# Fitting a nanobody to a charged helical surface

How does a binder cover a surface where hydrophobic side chains lie among arginines, lysines and a few acids, when burying a charge means stripping away its water? That problem arises on the helices of an SRA1/Sec31 domain-containing protein from Glomeromycetes. The binder is a nanobody, numbered sequentially rather than by an antibody scheme. All structures and outcomes here are computational predictions of the interface, not measurements.

Target sequence: MTVETKLTDFRTATITQHWNDPPQKIFIKADDGYDRLDSYQIRLILEKILENCKNNSMVSDKRMVTDSEKRLALLFERLEKEQISESILGRLCKMCEYIKENDFTNALTIHSNLMTTDFENEGKWLLGIKRLLDLCKKKLESK

Starting nanobody: EVQLVESGGGVVQPGGSLRLSCVASRIDFDDSIFAWYRQTPGNQRDWLATIDDLDDTYYADSVKGRFTVSRDNAKNTVYLQMNSLRPEDTALYYCRDFDDKYWGQGTLVTVSS

Computed backbone of the complex, before any changes:
């Protein structure tokens, strides 16, 4: 009996797909419910577009880029401390999907939703994202 | 020194309208982000509306469709147009540069029959 190979493959690798692949409502995280992979991906995507804006911005946009960097640092600190709720994290993930596709219009729609629901506690970094998305959209329109 | 002075408060009947003004002095007004808040006794200040340096506006659900924030850069003034006022809108209203830590005295709005 290949207990370790079969049981391990069934439970941890691929064969237990039904309980590992179910719809979101069945998929249970083993940790405190905070998705550290999502936080990491959000940070990577936002840092990438920030760095691109820093390298490619016109002189007239320099203040907005500097302000965006400062405000995004607030978000990154809160992500590291696990202070961003799962609801906000999920919407940030969706926003980042649109950012990867250069769909800044739909990314800004999600941003506006976050501003409406979470401005009081999250507004400082949300405004940083707004400036970054506006700069990215401006850059696309100037091509 | 940054100074933000709110005005335009008063007593109004339910369903009425008021326009609040917030005049700024000696700040970089065009690049600033302004927010309106209100406070009732014993409660924290509630955020109502924001206008950013690109003139985009954002509203709390409690006031969306009734309140409009705007700015006039030539006059260094931010406005809050409040329509369809309700008794629960009775509060002290504050304007603030969003990144500023300081609060002014506010302007009182009373909605009562």
């Amino acid at each position: 009996m290949t207990v370790e190979t079969k049981l391990t493959d069934f439970r941890t690798a691929t064969i237990t797909q039904h309980w590992n692949d179910p719809p979101q409502k069945i998929f249970i995280k083993a940790d405190d419910g905070y998705d550290r992979l999502d936080s990491y991906q959000i940070r990577l995507i936002l840092e990438k577009i920030l760095e691109n804006c820093k390298n490619n911005s016109m002189v007239s946009d320099k203040r907005m880029v500097t302000d965006s960097e400062k405000r995004l640092a607030l978000l990154f600190e809160r992500l590291e401390k696990e202070q961003i709720s799962e609801s906000i994290l999920g919407r940030l993930c969706k926003m980042c999907e649109y950012i990867k596709e250069n769909d800044f219009t739909n990314a800004l729609t999600i941003h506006s939703n976050l501003m409406t629901t979470d401005f009081e506690n999250e507004g400082k970094w949300l405004l940083g994202i707004k400036r970054l998305l506006d700069l990215c959209k401006k850059k696309l329109e100037s091509k | 020194e940054v100074q933000l002075v709110e005005s335009g408060g008063g007593v109004v009947q339910p369903g009425g309208s008021l326009r609040l003004s917030c005049v700024a002095s000696r700040i970089d007004f065009d690049d600033s982000i302004f927010a309106w808040y209100r406070q009732t006794p014993g409660n924290q200040r509630d955020w109502l509306a924001t206008i950013d340096d690109l003139d985009d506006t954002y509203y709390a659900d409690s006031v969306k469709g009734r309140f409009t924030v705007s700015r006039d850069n030539a006059k260094n003034t931010v406005y809050l147009q409040m329509n369809s006022l309700r008794p629960e809108d009775t509060a002290l209203y504050y304007c603030r540069d969003f990144d500023d830590k300081y609060w002014g005295q506010g302007t009182l709005v009373t909605v009562s029959s």

Every mutation is in the binder, and each variant is built on the running best.

## 1. Positions 54 and 58

Swapping in phenylalanine in place of Leu54 and lysine in place of Tyr58 leaves a much weaker predicted binder. Tyr58 had rested against the target's Met115 and Lys130, while Leu54 only grazed its Met64. The variant has no reliable pose, but a lysine facing another lysine is a plausible liability.

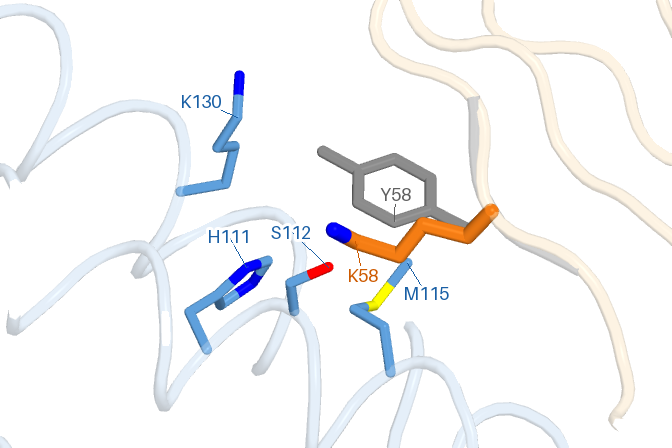
Lysine in place of Tyr58, overlaid on the earlier pose near target Met115 and Lys130, with the old side chain gray, the new orange and the target blue. The close-ups each come from a single predicted structure, whose polar contacts are dashed; only those that persist from model to model count as bonds in the text.

## 2. Positions 33 and 58

With leucine in place of Ile33 and lysine in place of Tyr58, the binder is predicted to underperform the running best by far. Ile33 had packed against the target's Leu127. Again no dependable pose emerges, and suspicion falls on the shared lysine.

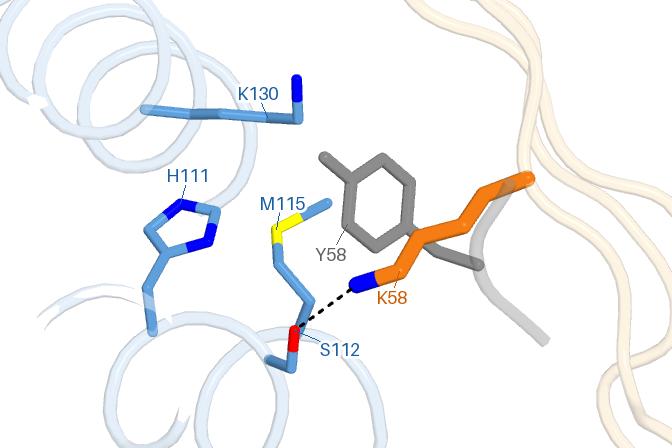
Lysine in place of Tyr58, near target His111, Ser112, Met115 and Lys130.

## 3. Positions 98 and 99

After valine in place of Phe98 and tyrosine in place of Asp99, the binder shows a predicted loss in affinity. In CDR3, Phe98 had covered the target's Phe119, Gly123, Lys124 and Leu127. In a shifted pose, the smaller valine reaches only Phe119. Tyr99 leans on target Lys124 but gives up a salt bridge to Arg71.

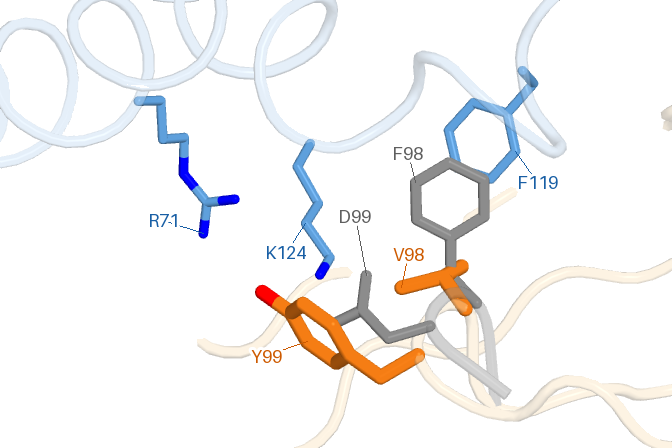
Valine and tyrosine in place of Phe98 and Asp99, the old binder overlaid on the new pose, near target Arg71, Phe119 and Lys124.

## 4. Positions 52, 98 and 99

For serine in place of Asp52, methionine in place of Phe98 and alanine in place of Asp99, the computed verdict is detrimental. Methionine also keeps only target Phe119, suggesting that a flexible chain cannot stand in for a broad ring. Alanine cannot pair with target Arg71, and position 52 makes little contact either way.

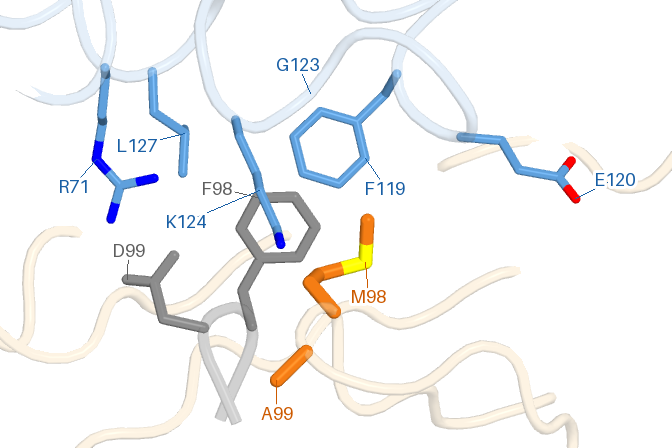
Methionine and alanine in place of Phe98 and Asp99, near target Arg71, Phe119, Lys124 and Leu127.

## 5. Positions 55 and 56

The variant with glycine in place of Asp55 and asparagine in place of Asp56 is a far stronger predicted binder and becomes the running best. Asp56, in CDR2, had paired with the target's Lys130 but lay near its Asp134. Neutral asparagine only brushes both, so relief from repulsion may outweigh the lost bridge. Position 55 has no lasting contact, though glycine could let the loop relax.

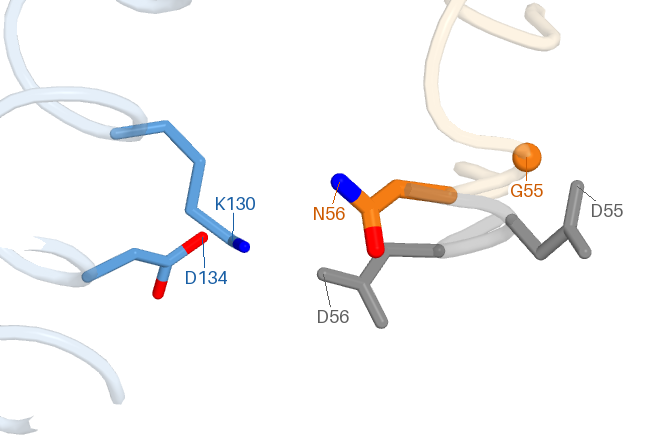
Glycine and asparagine in place of Asp55 and Asp56, with target Lys130 and Asp134.

## 6. Positions 58 and 98

As for glycine in place of Tyr58 and leucine in place of Phe98, the binder ends up binding far worse in the model. Two rings vanish, one from the target's Met115 and Leu127, the other from the patch around its Phe119. The lost packing may explain why no trustworthy pose is found.

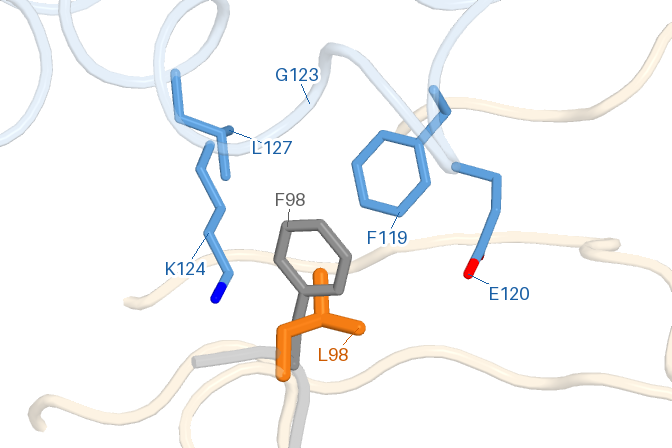
Leucine in place of Phe98, overlaid on the earlier pose near target Phe119, Gly123, Lys124 and Leu127.

## 7. Positions 52 and 100

Swapping in leucine in place of Asp52 and asparagine in place of Asp100 gives a stronger predicted binder, and both carry forward. Asp52 had scarcely reached the target's Leu127, whereas leucine packs against it, a likelier fit for a hydrophobic neighbor. The binder's Tyr58 trades Leu127 for target Ser112. Position 100 stays clear of the interface.

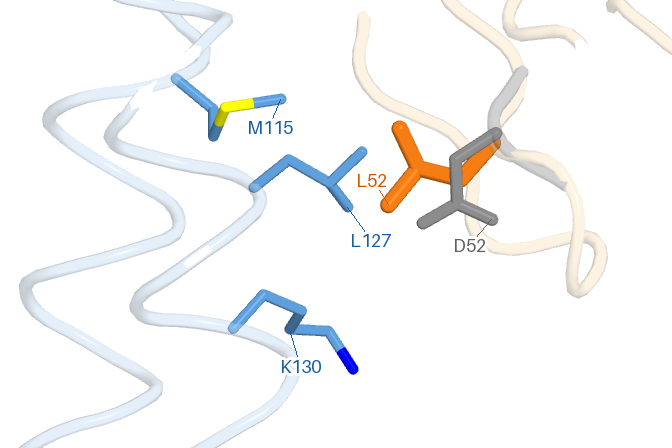
Leucine in place of Asp52, the old binder overlaid on the new pose, near target Met115, Leu127 and Lys130.

## 8. Positions 56 and 59

Carrying arginine in place of Asn56 and phenylalanine in place of Tyr59, the binder falls far below the running best in predicted binding. Arginine hydrogen-bonds to the target's Ser112 but brings positive charge near its Lys130, probably a poor exchange. Either ring at 59 only skims target Thr116.

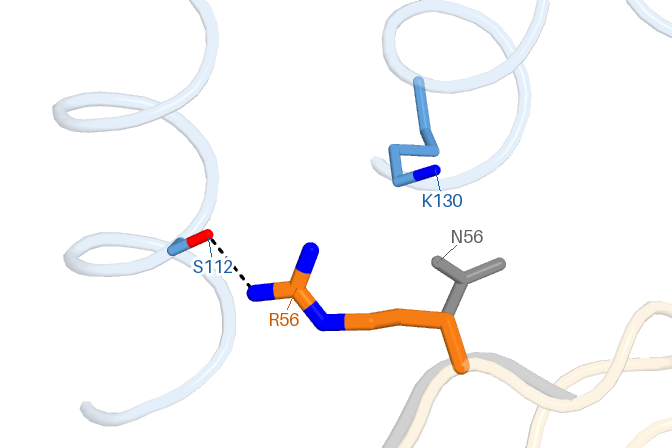
Arginine in place of Asn56, with target Ser112 and Lys130.

## 9. Positions 52 and 98

Histidine in place of Leu52 and tyrosine in place of Phe98 bring a large predicted loss in affinity. The binder docks differently, with His52 against the target's Ile26, Phe27 and Ile28, and Tyr98 on Phe27. Both replacements add polarity, which may not suit the original hydrophobic patch.

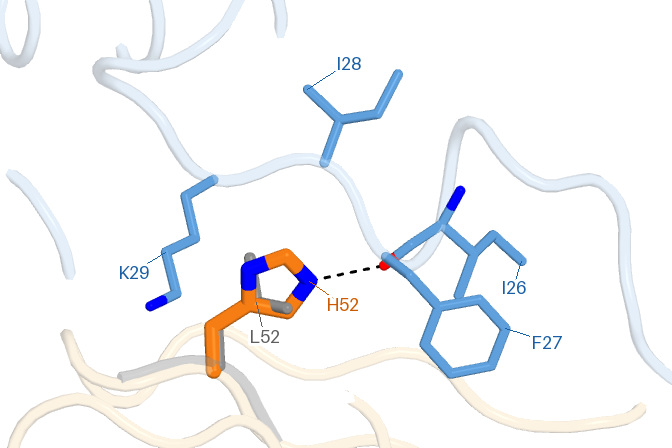
Histidine in place of Leu52, the old binder overlaid on the new pose, near target Ile26, Phe27 and Ile28.

## 10. Positions 53, 56 and 96

For glutamate in place of Asp53, phenylalanine in place of Asn56 and glycine in place of Arg96, the computed verdict is strongly detrimental. Glutamate preserves a salt bridge to the target's Arg131, while Phe56 finds no partner. Glycine removes a bridge to target Glu120, and as the pose shifts, the binder's Tyr37 also lets go of that acid.

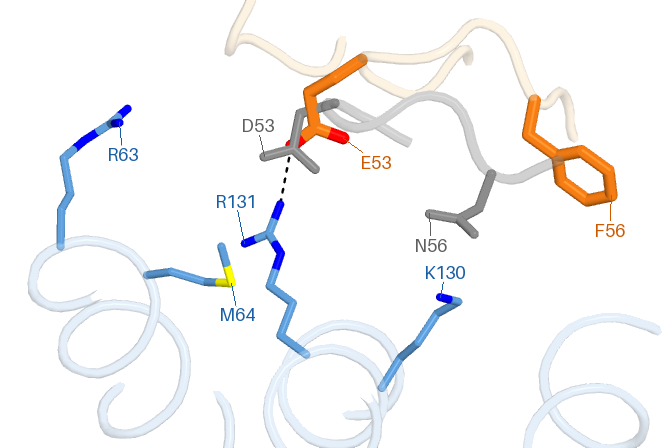
Glutamate and phenylalanine in place of Asp53 and Asn56, near target Lys130 and Arg131.

## 11. Positions 52 and 58

The variant with glycine in place of Leu52 and phenylalanine in place of Tyr58 is a far weaker predicted binder. Glycine has no side chain to offer the target's Leu127. In a different pose, the ring at 58 leaves target Ser112 and Met115 for Leu127, Lys130 and Arg131. Either mutation could drive the move.

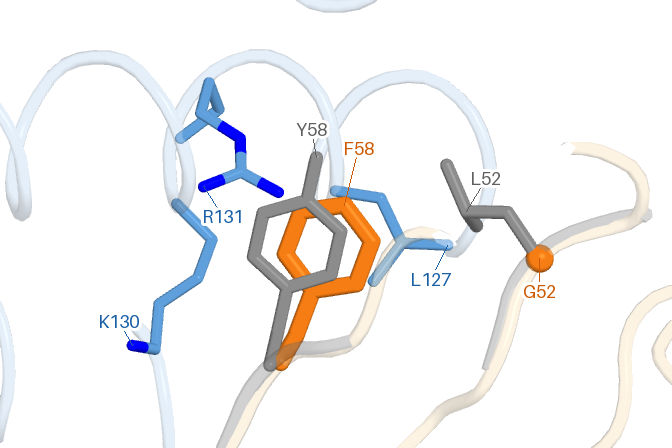
Glycine and phenylalanine in place of Leu52 and Tyr58, the old binder overlaid on the new pose, near target Leu127, Lys130 and Arg131.

## 12. Positions 30, 54 and 101

As for arginine in place of Asp30, aspartate in place of Leu54 and aspartate in place of Lys101, the binder is expected to bind better, and all three are kept. Position 54 exchanges packing on the target's Met64 for a salt bridge to Lys130, which the binder's Asn56 now also rests against. Like Asp56 earlier, Asp54 lies near target Asp134, so that proximity is evidently tolerable here. Positions 30 and 101 make no lasting contact.

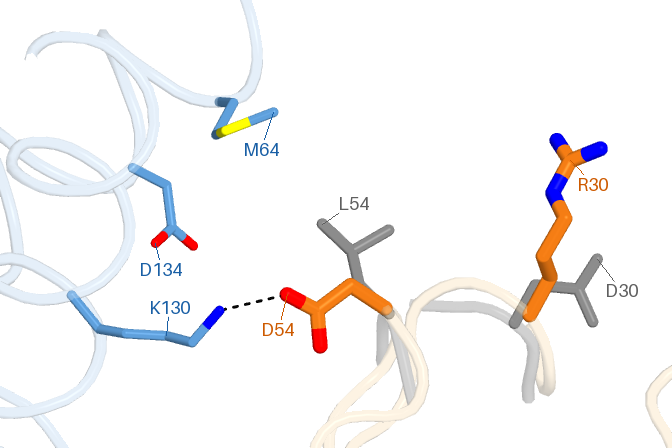
Arginine and aspartate in place of Asp30 and Leu54, with target Met64, Lys130 and Asp134.

## 13. Positions 35 and 99

Swapping in lysine in place of Ala35 and leucine in place of Asp99 leaves a much weaker predicted binder. Leucine touches the target's Arg71 and Leu127 but cannot form a salt bridge. Lys35 gains no partner, and the binder's Trp47 and Thr50 lose target Phe119, perhaps because a long, charged chain disturbs that packing.

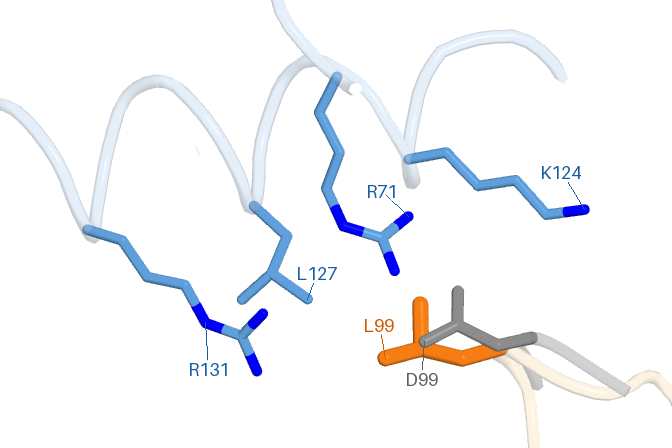
Leucine in place of Asp99, near target Arg71 and Leu127.

## 14. Positions 33, 98 and 99

With threonine in place of Ile33, leucine in place of Phe98 and glutamate in place of Asp99, the binder greatly underperforms the running best in the model. Thr33 still meets the target's Leu127, but Leu98 misses Gly123. The longer acid at 99 pairs with target Arg131 instead of Arg71, and the binder's Arg96 loses Glu120. Conserving charge need not conserve partners.

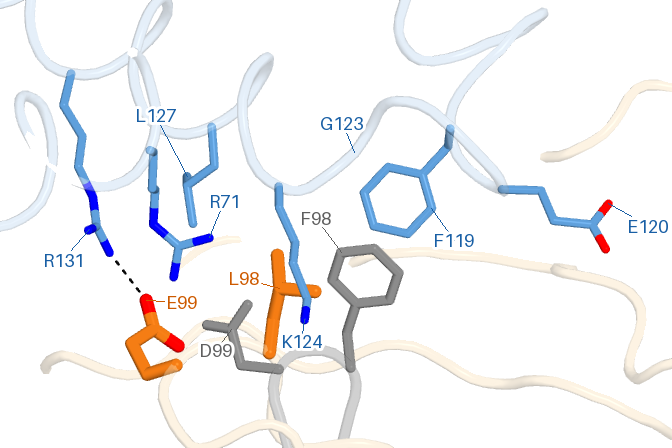
Leucine and glutamate in place of Phe98 and Asp99, near target Arg71, Phe119, Gly123 and Arg131.

## 15. Positions 53 and 96

After glutamine in place of Asp53 and asparagine in place of Arg96, predicted affinity drops sharply. The bridge to the target's Arg131 becomes a hydrogen bond, and the one to its Glu120 disappears. Neutral amides apparently cannot replace both charges.

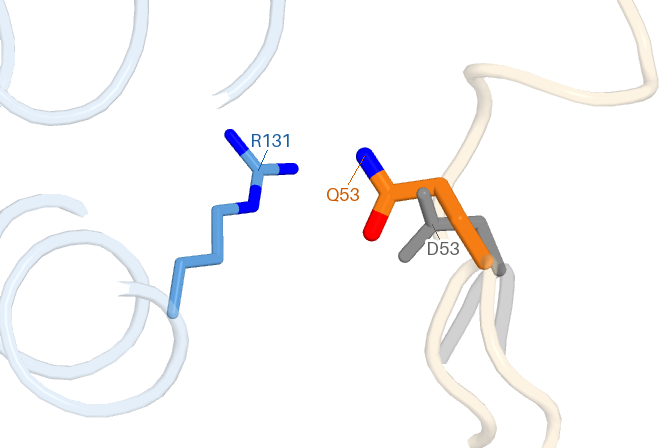
Glutamine in place of Asp53, with target Arg131.

## 16. Positions 31 and 53

For tryptophan in place of Asp31 and serine in place of Asp53, the computed verdict is roughly neutral, and the running best stands. Bridges to the target's Arg63 and Arg131 are lost, but tryptophan, in CDR1, spreads across Arg63, Met64, Asp67 and Arg131. Its broad packing may compensate.

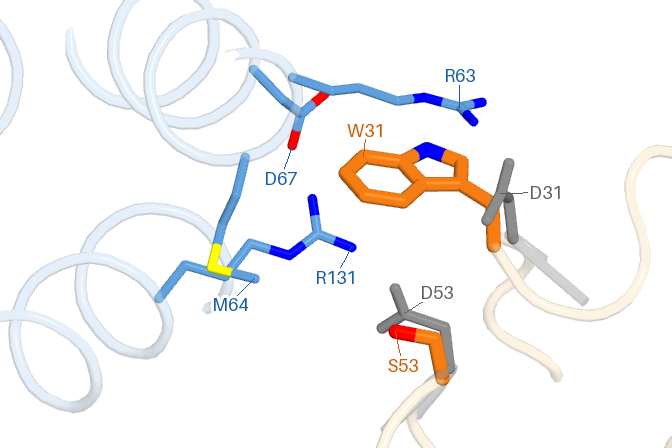
Tryptophan and serine in place of Asp31 and Asp53, with target Arg63, Met64, Asp67 and Arg131.

## 17. Positions 28, 53 and 99

The variant with tyrosine in place of Asp28, serine in place of Asp53 and tyrosine in place of Asp99 is a far weaker predicted binder. Tyr28 and Ser53 make no lasting contact. Tyr99 packs widely and hydrogen-bonds to the target's Asp67 and Arg131, yet this seems not to repay the lost bridges to Arg71 and Arg131.

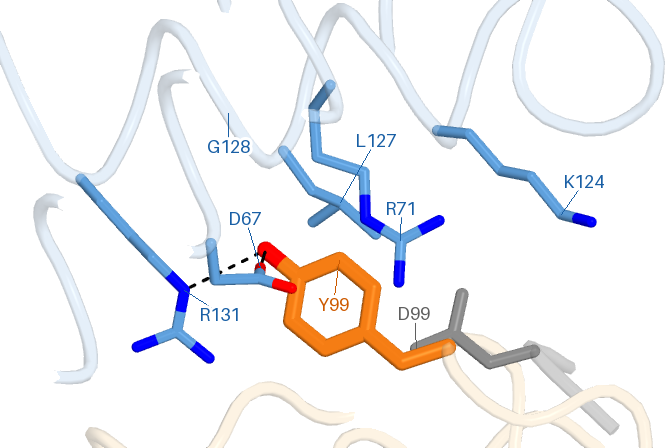
Tyrosine in place of Asp99, near target Asp67, Arg71, Leu127 and Arg131.

## 18. Positions 31 and 54

As for glycine in place of Asp31 and proline in place of Asp54, the binder is expected to bind worse. Bridges to the target's Arg63 and Lys130 go unreplaced. The binder's Asp53 also loses target Arg131, possibly because proline reshapes CDR2.

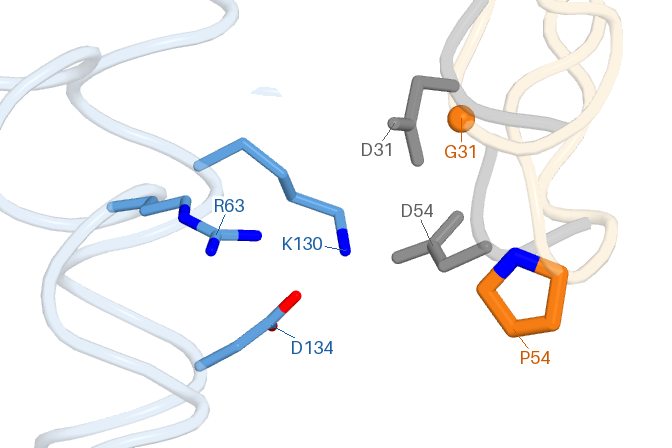
Glycine and proline in place of Asp31 and Asp54, with target Arg63, Lys130 and Asp134.

## The overall best

Variant 12, which includes the mutations of variants 5 and 7, is the overall best. It is predicted to bind far better than the start, with a confidently modelled interface.

Final nanobody: EVQLVESGGGVVQPGGSLRLSCVASRIDFRDSIFAWYRQTPGNQRDWLATILDDGNTYYADSVKGRFTVSRDNAKNTVYLQMNSLRPEDTALYYCRDFDNDYWGQGTLVTVSS

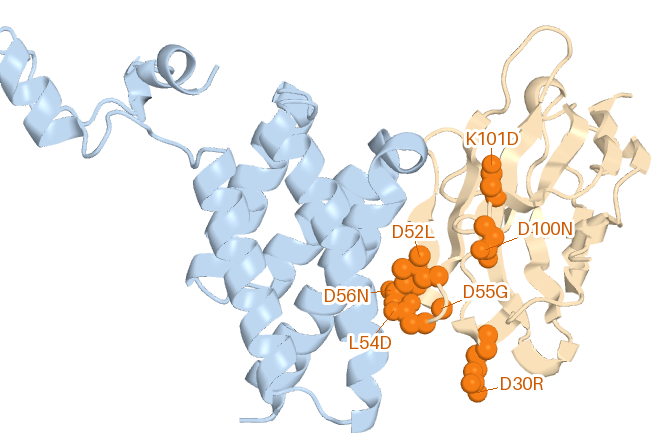
The final complex, target pale blue and binder pale orange, with side chains that differ from the start as orange spheres.

## What this target wants

The predictions favor hydrophobic packing flanked by matched charges, although no mutation was tested alone. The binder's Phe98, Ile33, Leu52, Trp47 and Thr50 cover the patch around target Phe119 and Leu127, while Tyr58 rests on Ser112 and Met115. Every variant replacing Phe98 or Tyr58 fares worse.

Around this center, the models favor aspartates at binder positions 31, 53, 54 and 99, facing target Arg63, Arg131, Lys130 and Arg71 respectively. The first two can be traded together for tryptophan and serine at little predicted cost. Target Glu120 is met by the binder's Arg96 and Tyr37, and a small, neutral Gly55–Asn56 pair suits CDR2.

The predictions argue against positive charge at binder positions 56 and 58 near target Lys130, lysine at 35, smaller or more polar residues at 52 and 98, and any of the tested replacements for Arg96 or Asp99.